# Nanobody substitutions against 4a-hydroxytetrahydrobiopterin dehydratase

The target is 4a-hydroxytetrahydrobiopterin dehydratase from Planctomycetota.

Target sequence: MTERKRCKPCEGGVPKLTPAEAVEQGKETPLWEIDDESLAITRTFKCNRFTDAVELINKIAEIAEDQGHHPDLHLTGYRNLKVLLTTHAISGLSENDFIVAGDIDRVCGS

Starting nanobody, numbered sequentially along the chain: QVQLVESGGGLVQAGGSLRLSCAASGSDVSKSITGWYRQAPGKQRELVAAILIRGGTVYADSVKGRFTLSRDNAKNTVYLQMNSLKPEDTAVYYCNVYDYRDYWGQGTQVTVSS

In silico complex, binder last:
């Protein structure tokens, strides 16, 4: 069982993850896609109802506030939630993106 | 048990092309992270390309635009199309499958002459 990790502040000058590092981190969150430039990760949830999608948004909001690291949330087609994680301070991926992705996966029961 | 059989390596002139194949058994490539790594003499093994469970691909910066990774789920096989080869692409290329742990092929030599 993987211990829950805590996000750390991502200060300027810290390099973004390389494509290889993103693949390694993604082994813990295999349902998330790494984008073509390895700058963001995404997972799309097709919920049953609109209210199920909103409930998931609220759970993700609690994770994001607790970790201090916030995804983009795109609810379209009343039940399709696309979650995008990136670290704006470094214009790319950090370990924090994968930590929050892991927390989201645990709430969803994988 | 997982077995990975690479093929398609060889000697090619700079600017040429090769296609590597990796036939897997004992693991379902459609449900695994799969790809290719390479190791040149005196260097660390490095990622070349990976295909994720949902089908997205990740390429090392040094090969992006020249190499194309693909997967044939019916044959349980992954392919690496290598175009515009350079002498610095010379290495042993290893097929990799991640399914709760890493599995590696024996490697296939690619040599690019100038």
């Amino acid at each position: 069982m993987t211990e829950r990790k805590r996000c750390k502040p991502c200060e300027g000058g810290v390099p973004k993850l390389t494509p290889a590092e993103a693949v390694e981190q993604g082994k813990e969150t295999p349902l998330w896609e790494i984008d073509d430039e390895s700058l963001a990760i995404t997972r799309t949830f097709k919920c049953n109802r609109f209210t199920d999608a909103v409930e998931l948004i609220n759970k993700i909001a609690e994770i994001a506030e607790d970790q201090g690291h916030h995804p983009d949330l795109h609810l379209t087609g009343y039940r399709n939630l696309k979650v995008l994680l990136t670290t704006h301070a470094i214009s790319g991926l950090s370990e924090n993106d994968f930590i929050v992705a892991g927390d989201i996966d645990r709430v969803c029961g994988s | 048990q997982v077995q990975l059989v690479e093929s398609g390596g060889g000697l090619v002139q700079a600017g040429g092309s090769l296609r590597l194949s990796c036939a897997a058994s004992g693991s379902d490539v459609s449900k695994s992270i799969t790809g290719w790594y390479r190791q040149a003499p005196g260097k660390q093994r490095e990622l070349v390309a990976a295909i994720l469970i949902r089908g997205g691909t990740v390429y090392a910066d040094s090969v992006k635009g020249r190499f194309t990774l693909s997967r044939d789920n019916a044959k349980n096989t992954v392919y690496l199309q290598m175009n515009s080869l350079k002498p610095e692409d010379t290495a042993v290329y290893y097929c990799n499958v991640y399914d709760y742990r890493d599995y590696w092929g024996q490697g296939t030599q690619v040599t690019v002459s100038s």

The structures and binding effects here are predicted rather than measured, and they could be mistaken.

## Round 1: Leu52Tyr + Tyr98Leu

Leu52Tyr + Tyr98Leu ranks far lower than the starting design, which remains the parent, the best design so far. In the parent, Leu52 in CDR2 rests against the target's Glu33 and Ile34, while Tyr98 in CDR3 lies against the target's Lys27. The variant has no reliable pose, and with two contacts changed at once, neither substitution can take the blame alone.

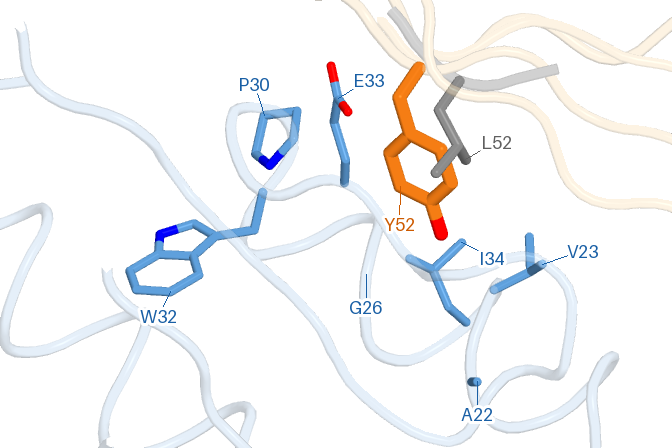
Leu52Tyr near the target's Val23, Gly26, Glu33 and Ile34, with the old side chain in gray, the new one in orange and target residues in blue. Throughout, dashed lines are the polar contacts of just the one model drawn; the text goes by what most predictions agree on, which may be fewer bonds.

## Round 2: Ile53Gly

With Ile53Gly, predicted binding is much weaker. Ile53, in CDR2, makes a nonpolar contact with the target's Pro30. Glycine removes that side chain and makes the backbone more flexible, either of which could explain why the model finds no convincing placement. Ile53 stays.

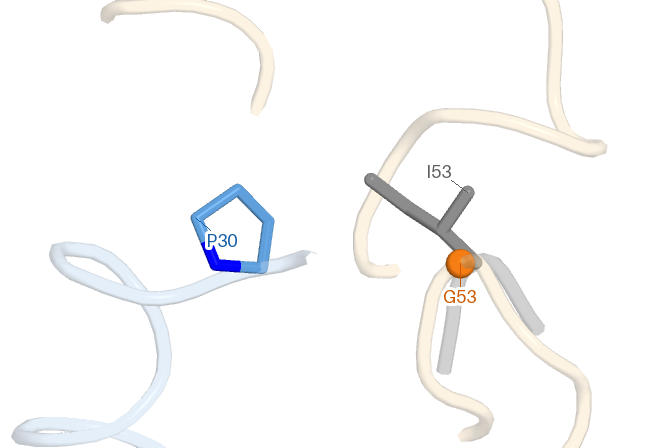
Ile53Gly beside the target's Pro30.

## Round 3: Asp102Gln

Asp102Gln is computed to be strongly unfavorable. The parent's Asp102, in CDR3, forms a salt bridge with the target's Lys27. Glutamine can make hydrogen bonds, but it is longer and uncharged. The variant's pose is uncertain, and the lost charge pair is a plausible cause, so the parent is kept.

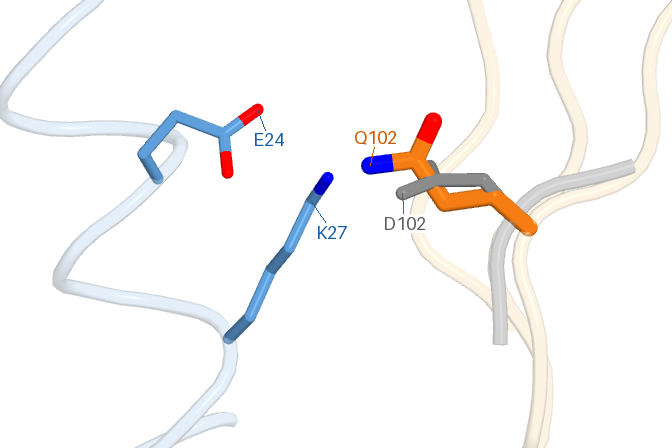
Asp102Gln laid onto the parent's pose, with the target's Glu24 and Lys27.

## Round 4: Tyr98Leu

On its own, Tyr98Leu ranks lower than the parent and is dropped. An aromatic ring offers a flat face to the hydrocarbon stretch of the target's Lys27, which branched leucine may match less well, though there is no dependable pose to confirm it. The decline is milder than in round 1, suggesting that Tyr52 added a cost of its own there.

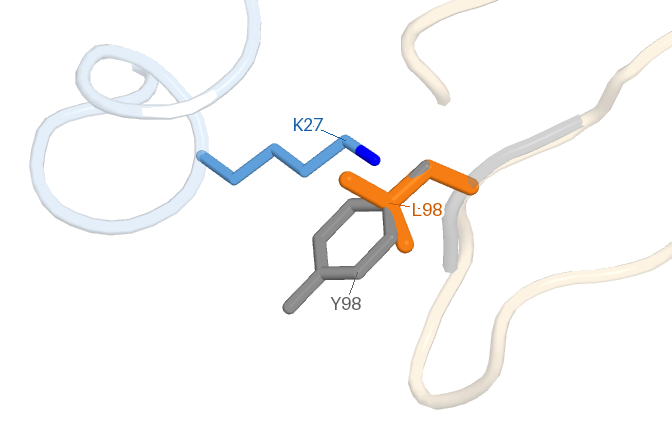
Tyr98Leu overlaid on the parent's pose, next to the target's Lys27.

## Round 5: Tyr98Lys

Tyr98Lys makes the nanobody far less likely to bind, by the model. It removes the ring that lies against the target's Lys27 and puts a positive charge near that positive side chain. No trustworthy complex emerges, but repulsion could explain why lysine fares worse than leucine. The parent keeps Tyr98.

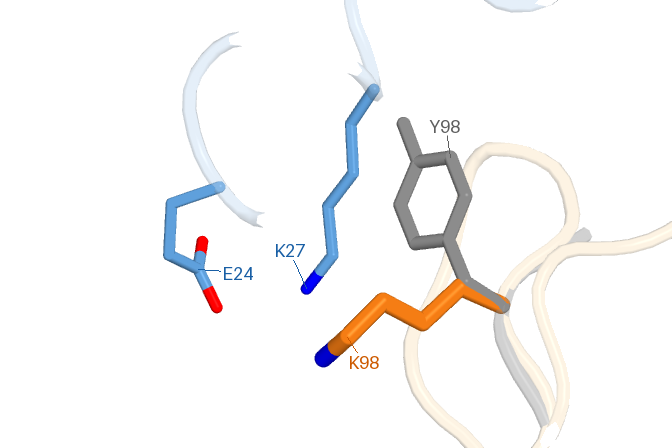
Tyr98Lys placed on the parent's pose, near the target's Glu24 and Lys27.

## Round 6: Thr57Tyr

Thr57Tyr is predicted to diminish binding sharply and is discarded. Thr57, in CDR2, only grazes the target's Asp36, and the variant cannot be placed with confidence. Losing so faint a contact hardly explains the result. The bulky ring might disturb the neighboring Gly56 and Val58 of the binder, both of which touch the target.

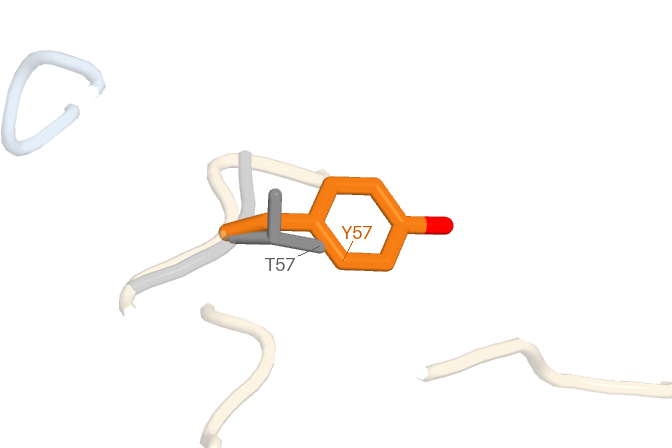
Thr57Tyr, with no target residue close enough to draw.

## Round 7: Thr34Ser

Thr34Ser ranks higher and becomes the new parent. Neither threonine nor serine at this CDR1 position keeps a steady contact with the target, so the contacts do not explain the gain. Removing a methyl group may act indirectly, perhaps through the adjacent Ile33 of the binder, which meets the target's Lys27.

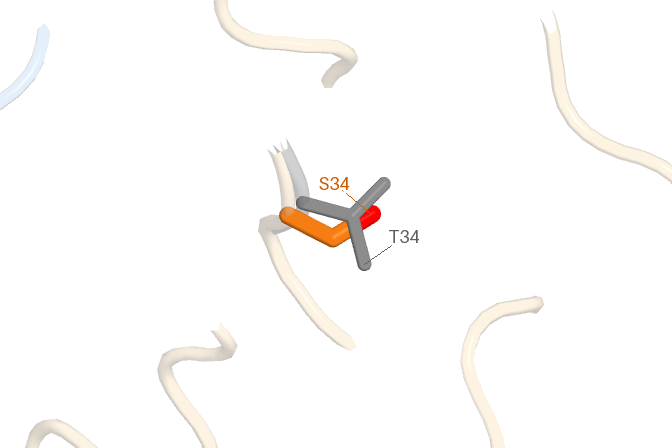
Thr34Ser, with no target residue within drawing range.

## Round 8: Leu52Pro + Asp102Tyr

Predicted binding falls steeply with Leu52Pro + Asp102Tyr, and the parent stands. Proline replaces the leucine lying against the target's Glu33 and Ile34 and constrains the CDR2 backbone. Tyrosine removes a negative charge that sits close to the target's Glu24, but also gives up the salt bridge to its Lys27. The pose is unresolved, and the two effects cannot be separated.

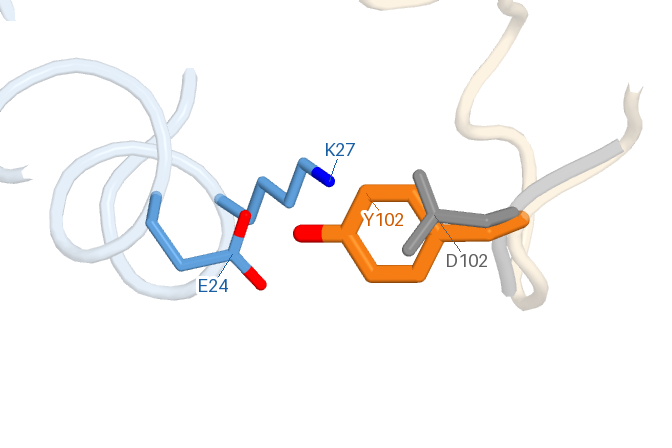
Asp102Tyr laid onto the parent's pose, with the target's Glu24 and Lys27.

## Round 9: Ile53Phe + Asp102His

The pair Ile53Phe + Asp102His is computed to be very unfavorable, so neither is kept. Phenylalanine changes the shape of the side chain touching the target's Pro30, while histidine cannot supply aspartate's negative charge to the target's Lys27. Without a credible pose or either single variant, it is unclear which matters more.

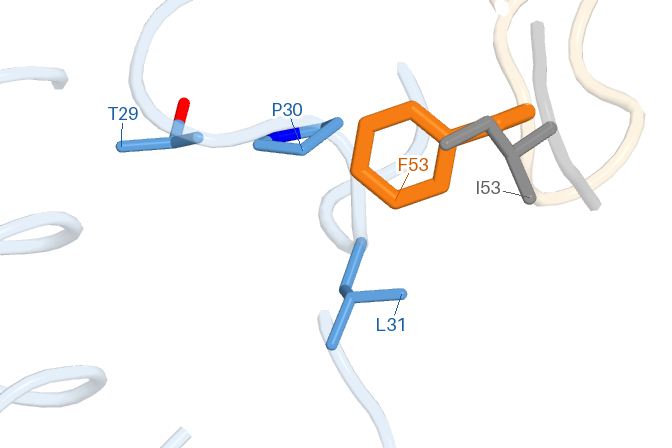
Ile53Phe near the target's Thr29, Pro30 and Leu31.

## Round 10: Leu52Trp

Leu52Trp is predicted to boost binding and is carried forward. Tryptophan retains leucine's contacts with the target's Glu33 and Ile34 and also reaches Ala22 and Val23 on the target's helix. Its broad ring probably covers this largely nonpolar patch between helix and loop more fully.

Other contacts shift too. The binder's Ile33, Leu47 and Ile53 gain contacts with the target's Gly26, Pro19 and Leu31, respectively. Framework Lys64 loses both its salt bridge to the target's Glu37 and its hydrogen bond to the backbone of the target's Asp36, so these appear dispensable.

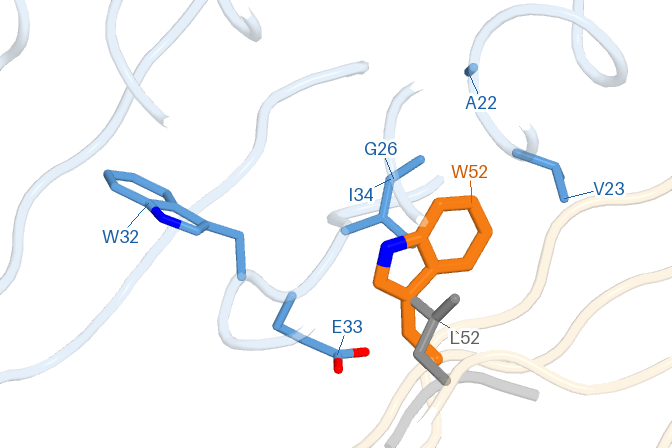
Leu52Trp among the target's Ala22, Val23, Gly26, Trp32, Glu33 and Ile34.

## Round 11: Asp102Asn

With Asp102Asn, the design is less likely to bind, by the model, and Asp102 is retained. Asparagine is nearly the same shape as aspartate, which makes this a fairly clean test of charge. The salt bridge to the target's Lys27 becomes a hydrogen bond, and the binder's Ile53 loses touch with the target's Leu31. Attraction to Lys27 seems to be worth more than relief from the like charge on the target's Glu24.

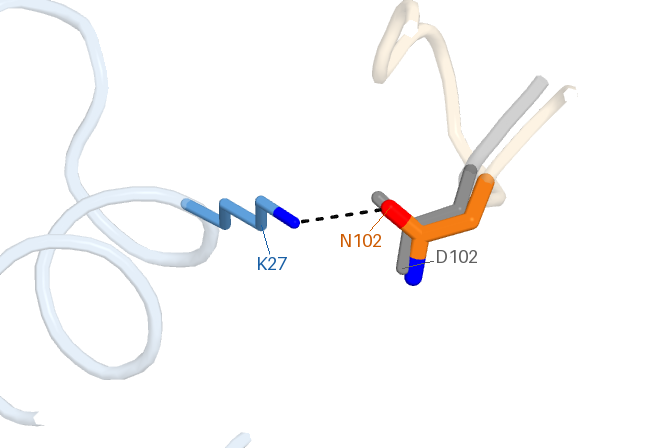
Asp102Asn beside the target's Lys27.

## Round 12: Trp52Val + Arg54His

Trp52Val + Arg54His ranks far below the parent and is set aside. Valine no longer reaches the target's Ala22 and Val23 and only brushes Glu33 and Ile34. In CDR2, Arg54 had lain against the target's Glu33 and made a backbone hydrogen bond to it. His54 instead touches the target's Leu31 and bonds to its backbone.

The binder's Ile33 and Ile53 lose their contacts with the target's Gly26 and Leu31, and framework Tyr37 loses a hydrogen bond to the target's Glu24. The binder's Lys64 regains both its interactions, without rescuing the design. Thinner packing is a likely contributor, though either substitution could be responsible.

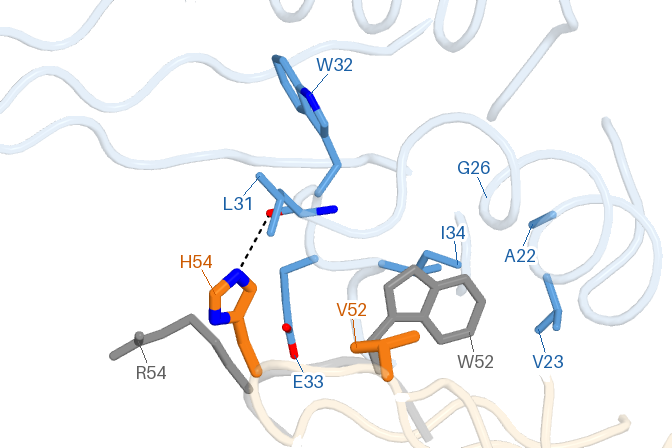
Trp52Val + Arg54His, with target residues including Val23, Leu31, Glu33 and Ile34.

## Round 13: Trp52Lys

Predicted binding is far weaker for Trp52Lys, leaving the parent unchanged. Lysine might seem a natural partner for the target's Glu33, but tryptophan also covers the target's Ala22, Val23 and Ile34. The model settles on no clear pose. A thin, charged side chain probably fits poorly against those nonpolar groups and is costly to bury.

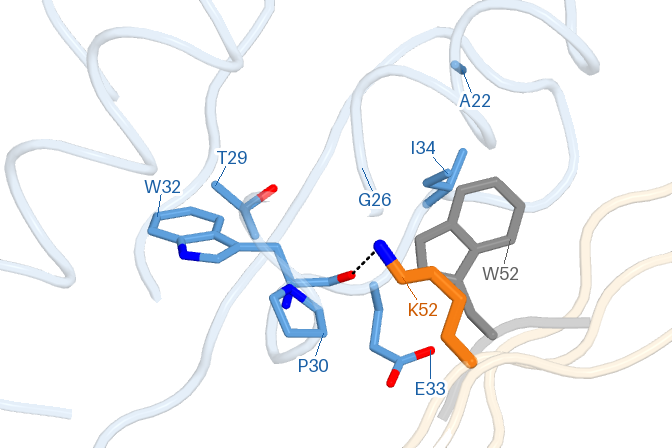
Trp52Lys near the target's Ala22, Gly26, Glu33 and Ile34.

## Round 14: Trp52Phe + Tyr98Phe

Trp52Phe + Tyr98Phe is computed to be favorable, and both substitutions enter the parent. Phe52 keeps the contacts with the target's Val23 and Ile34, gives up Ala22 and Glu33, and adds Gly26. Phe98 lies against the target's Lys27 as tyrosine did, suggesting that this contact needs no hydroxyl. The binder's Ile33 trades the target's Gly26 for Pro30, and its Ile53 leaves the target's Leu31.

Both positions stay aromatic while shedding a polar group, which may suit nonpolar packing. Neither substitution is tested alone, so the credit belongs to the pair.

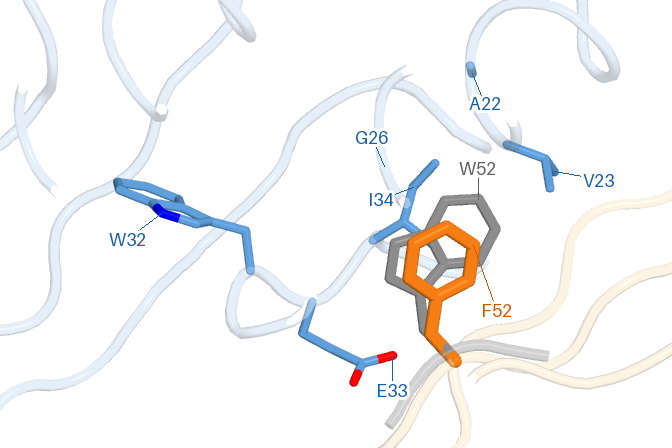
Trp52Phe with target residues including Val23, Gly26 and Ile34.

## Round 15: Asp99Asn

Asp99Asn leaves predicted binding about the same and is not adopted. This CDR3 position has no lasting target contact with either side chain. The same swap was costly at the binder's position 102, so the value of a negative charge appears to depend on having a partner.

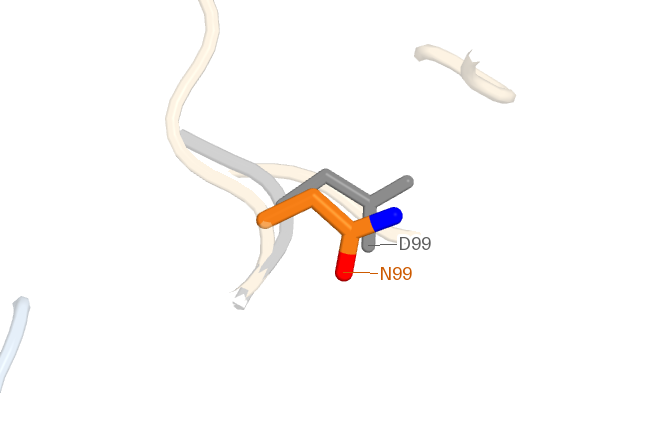
Asp99Asn, with no target residue near enough to show.

## Round 16: Val29Ile + Ser32Ala

Val29Ile + Ser32Ala ranks about level with the parent, which is kept. These CDR1 substitutions add a carbon at one site and remove a hydroxyl at the other. Neither position touches the target consistently before or after, in keeping with the neutral result.

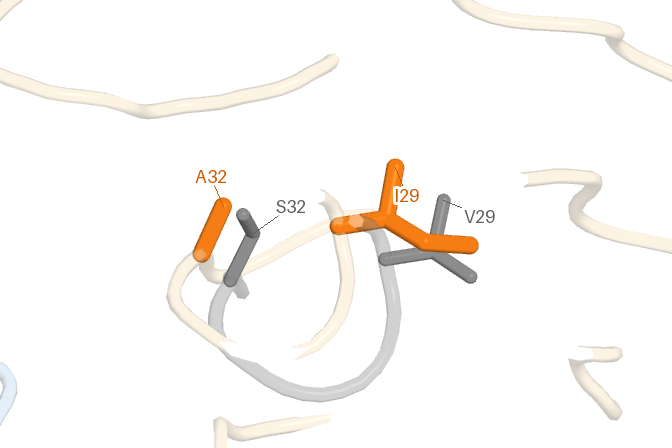
Val29Ile + Ser32Ala, with no target residue close enough to appear.

## Round 17: Gly55Thr

Gly55Thr is predicted to diminish binding greatly, so glycine stays. Gly55, in CDR2, makes only glancing contact with the target's Glu33, whereas Thr55 forms a backbone hydrogen bond to it. However, the binder's Tyr37 and Asn96 both lose hydrogen bonds to the target's Lys27. Glycine allows backbone angles that threonine resists, so a reshaped loop may be shifting the whole interface.

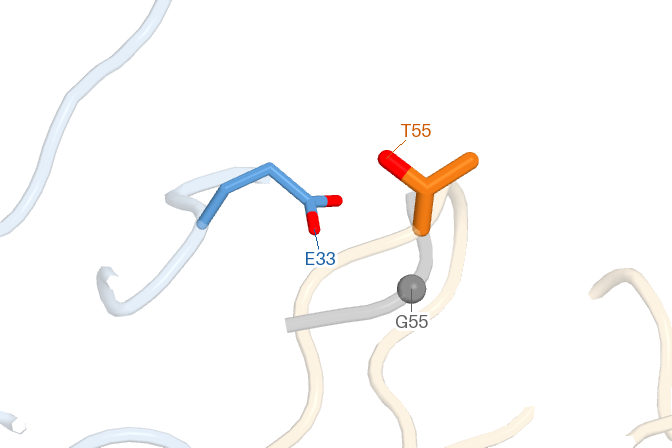
Gly55Thr beside the target's Glu33.

## Round 18: Phe52Asn

Phe52Asn is much less likely to bind, by the model, and the parent carries on. A small polar amide replaces the ring lying against the target's Val23, Gly26 and Ile34, and no reliable pose results. Asparagine presumably leaves this patch underfilled while bringing polar groups into a nonpolar contact.

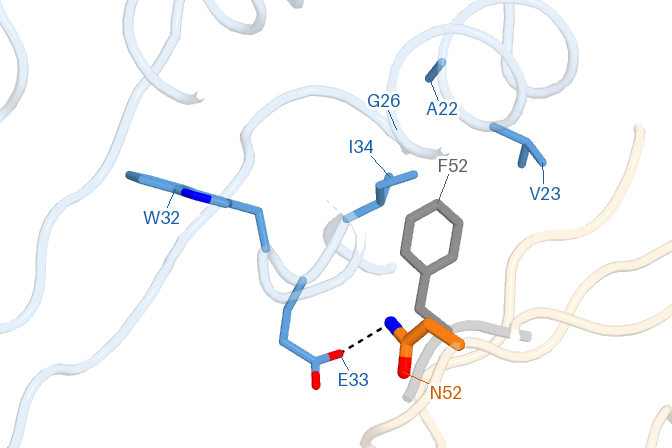
Phe52Asn near the target's Val23, Gly26 and Ile34.

## Round 19: Phe52Ile

Phe52Ile is computed to be highly unfavorable, and Phe52 remains. Isoleucine is hydrophobic, yet the model cannot confidently place this variant either. It branches close to the backbone and may lack the shape to span the target's Val23, Gly26 and Ile34. Since leucine supported a pose in earlier parents, shape seems to matter alongside hydrophobicity.

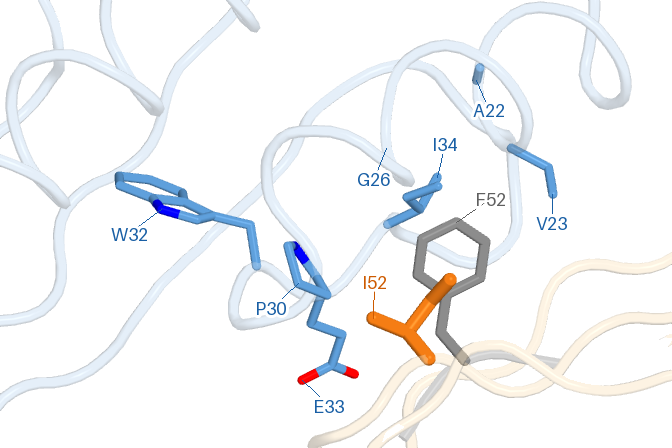
Phe52Ile with target residues including Val23, Gly26, Pro30 and Ile34.

## The final design and what the target wants

The best design is the parent from round 14, carrying Thr34Ser + Leu52Phe + Tyr98Phe relative to the start. It ranks far higher than the starting nanobody, and its interface is predicted with confidence.

Final sequence: QVQLVESGGGLVQAGGSLRLSCAASGSDVSKSISGWYRQAPGKQRELVAAIFIRGGTVYADSVKGRFTLSRDNAKNTVYLQMNSLKPEDTAVYYCNVFDYRDYWGQGTQVTVSS

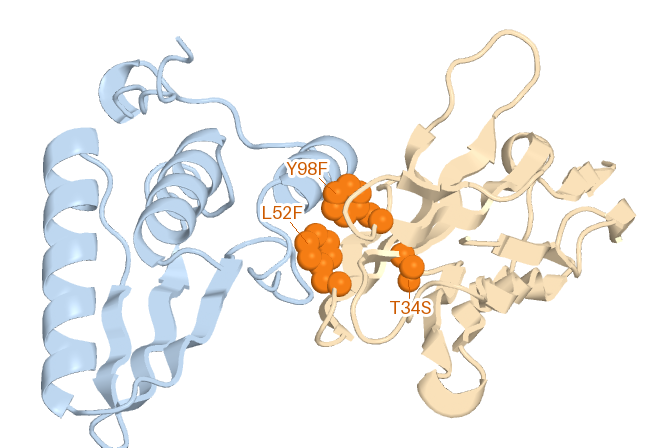
The final complex, with the target in pale blue, the binder in pale orange and side chains that differ from the start as orange spheres.

The predictions favor nonpolar coverage of the target's helix and the loop after it. Binder position 52 does best with phenylalanine or tryptophan against the target's Val23 and Ile34. Around it, the binder's Leu47, Ala50 and Val58 together cover the target's Pro19, Ala20, Val23 and Ile34, although these three were never varied. The binder's Ile33 and Ile53 meet the target's Pro30, and its Arg54 and Gly56 make backbone hydrogen bonds to the target's Glu33.

The other focus is the target's Lys27. Here the model favors an aromatic ring at binder position 98 and aspartate at 102, accompanied by hydrogen bonds from the binder's Tyr37 and Asn96. Serine is preferred to threonine at binder position 34, for reasons the contacts do not reveal.

The predictions argue against lysine, asparagine or isoleucine at binder position 52, and tyrosine there is doubtful, though it was tried only in a pair. They also disfavor leucine or lysine at 98, losing the charge at 102, glycine at 53, threonine at 55 and tyrosine at 57. The conservative changes tried at 29, 32 and 99 make little difference to predicted binding.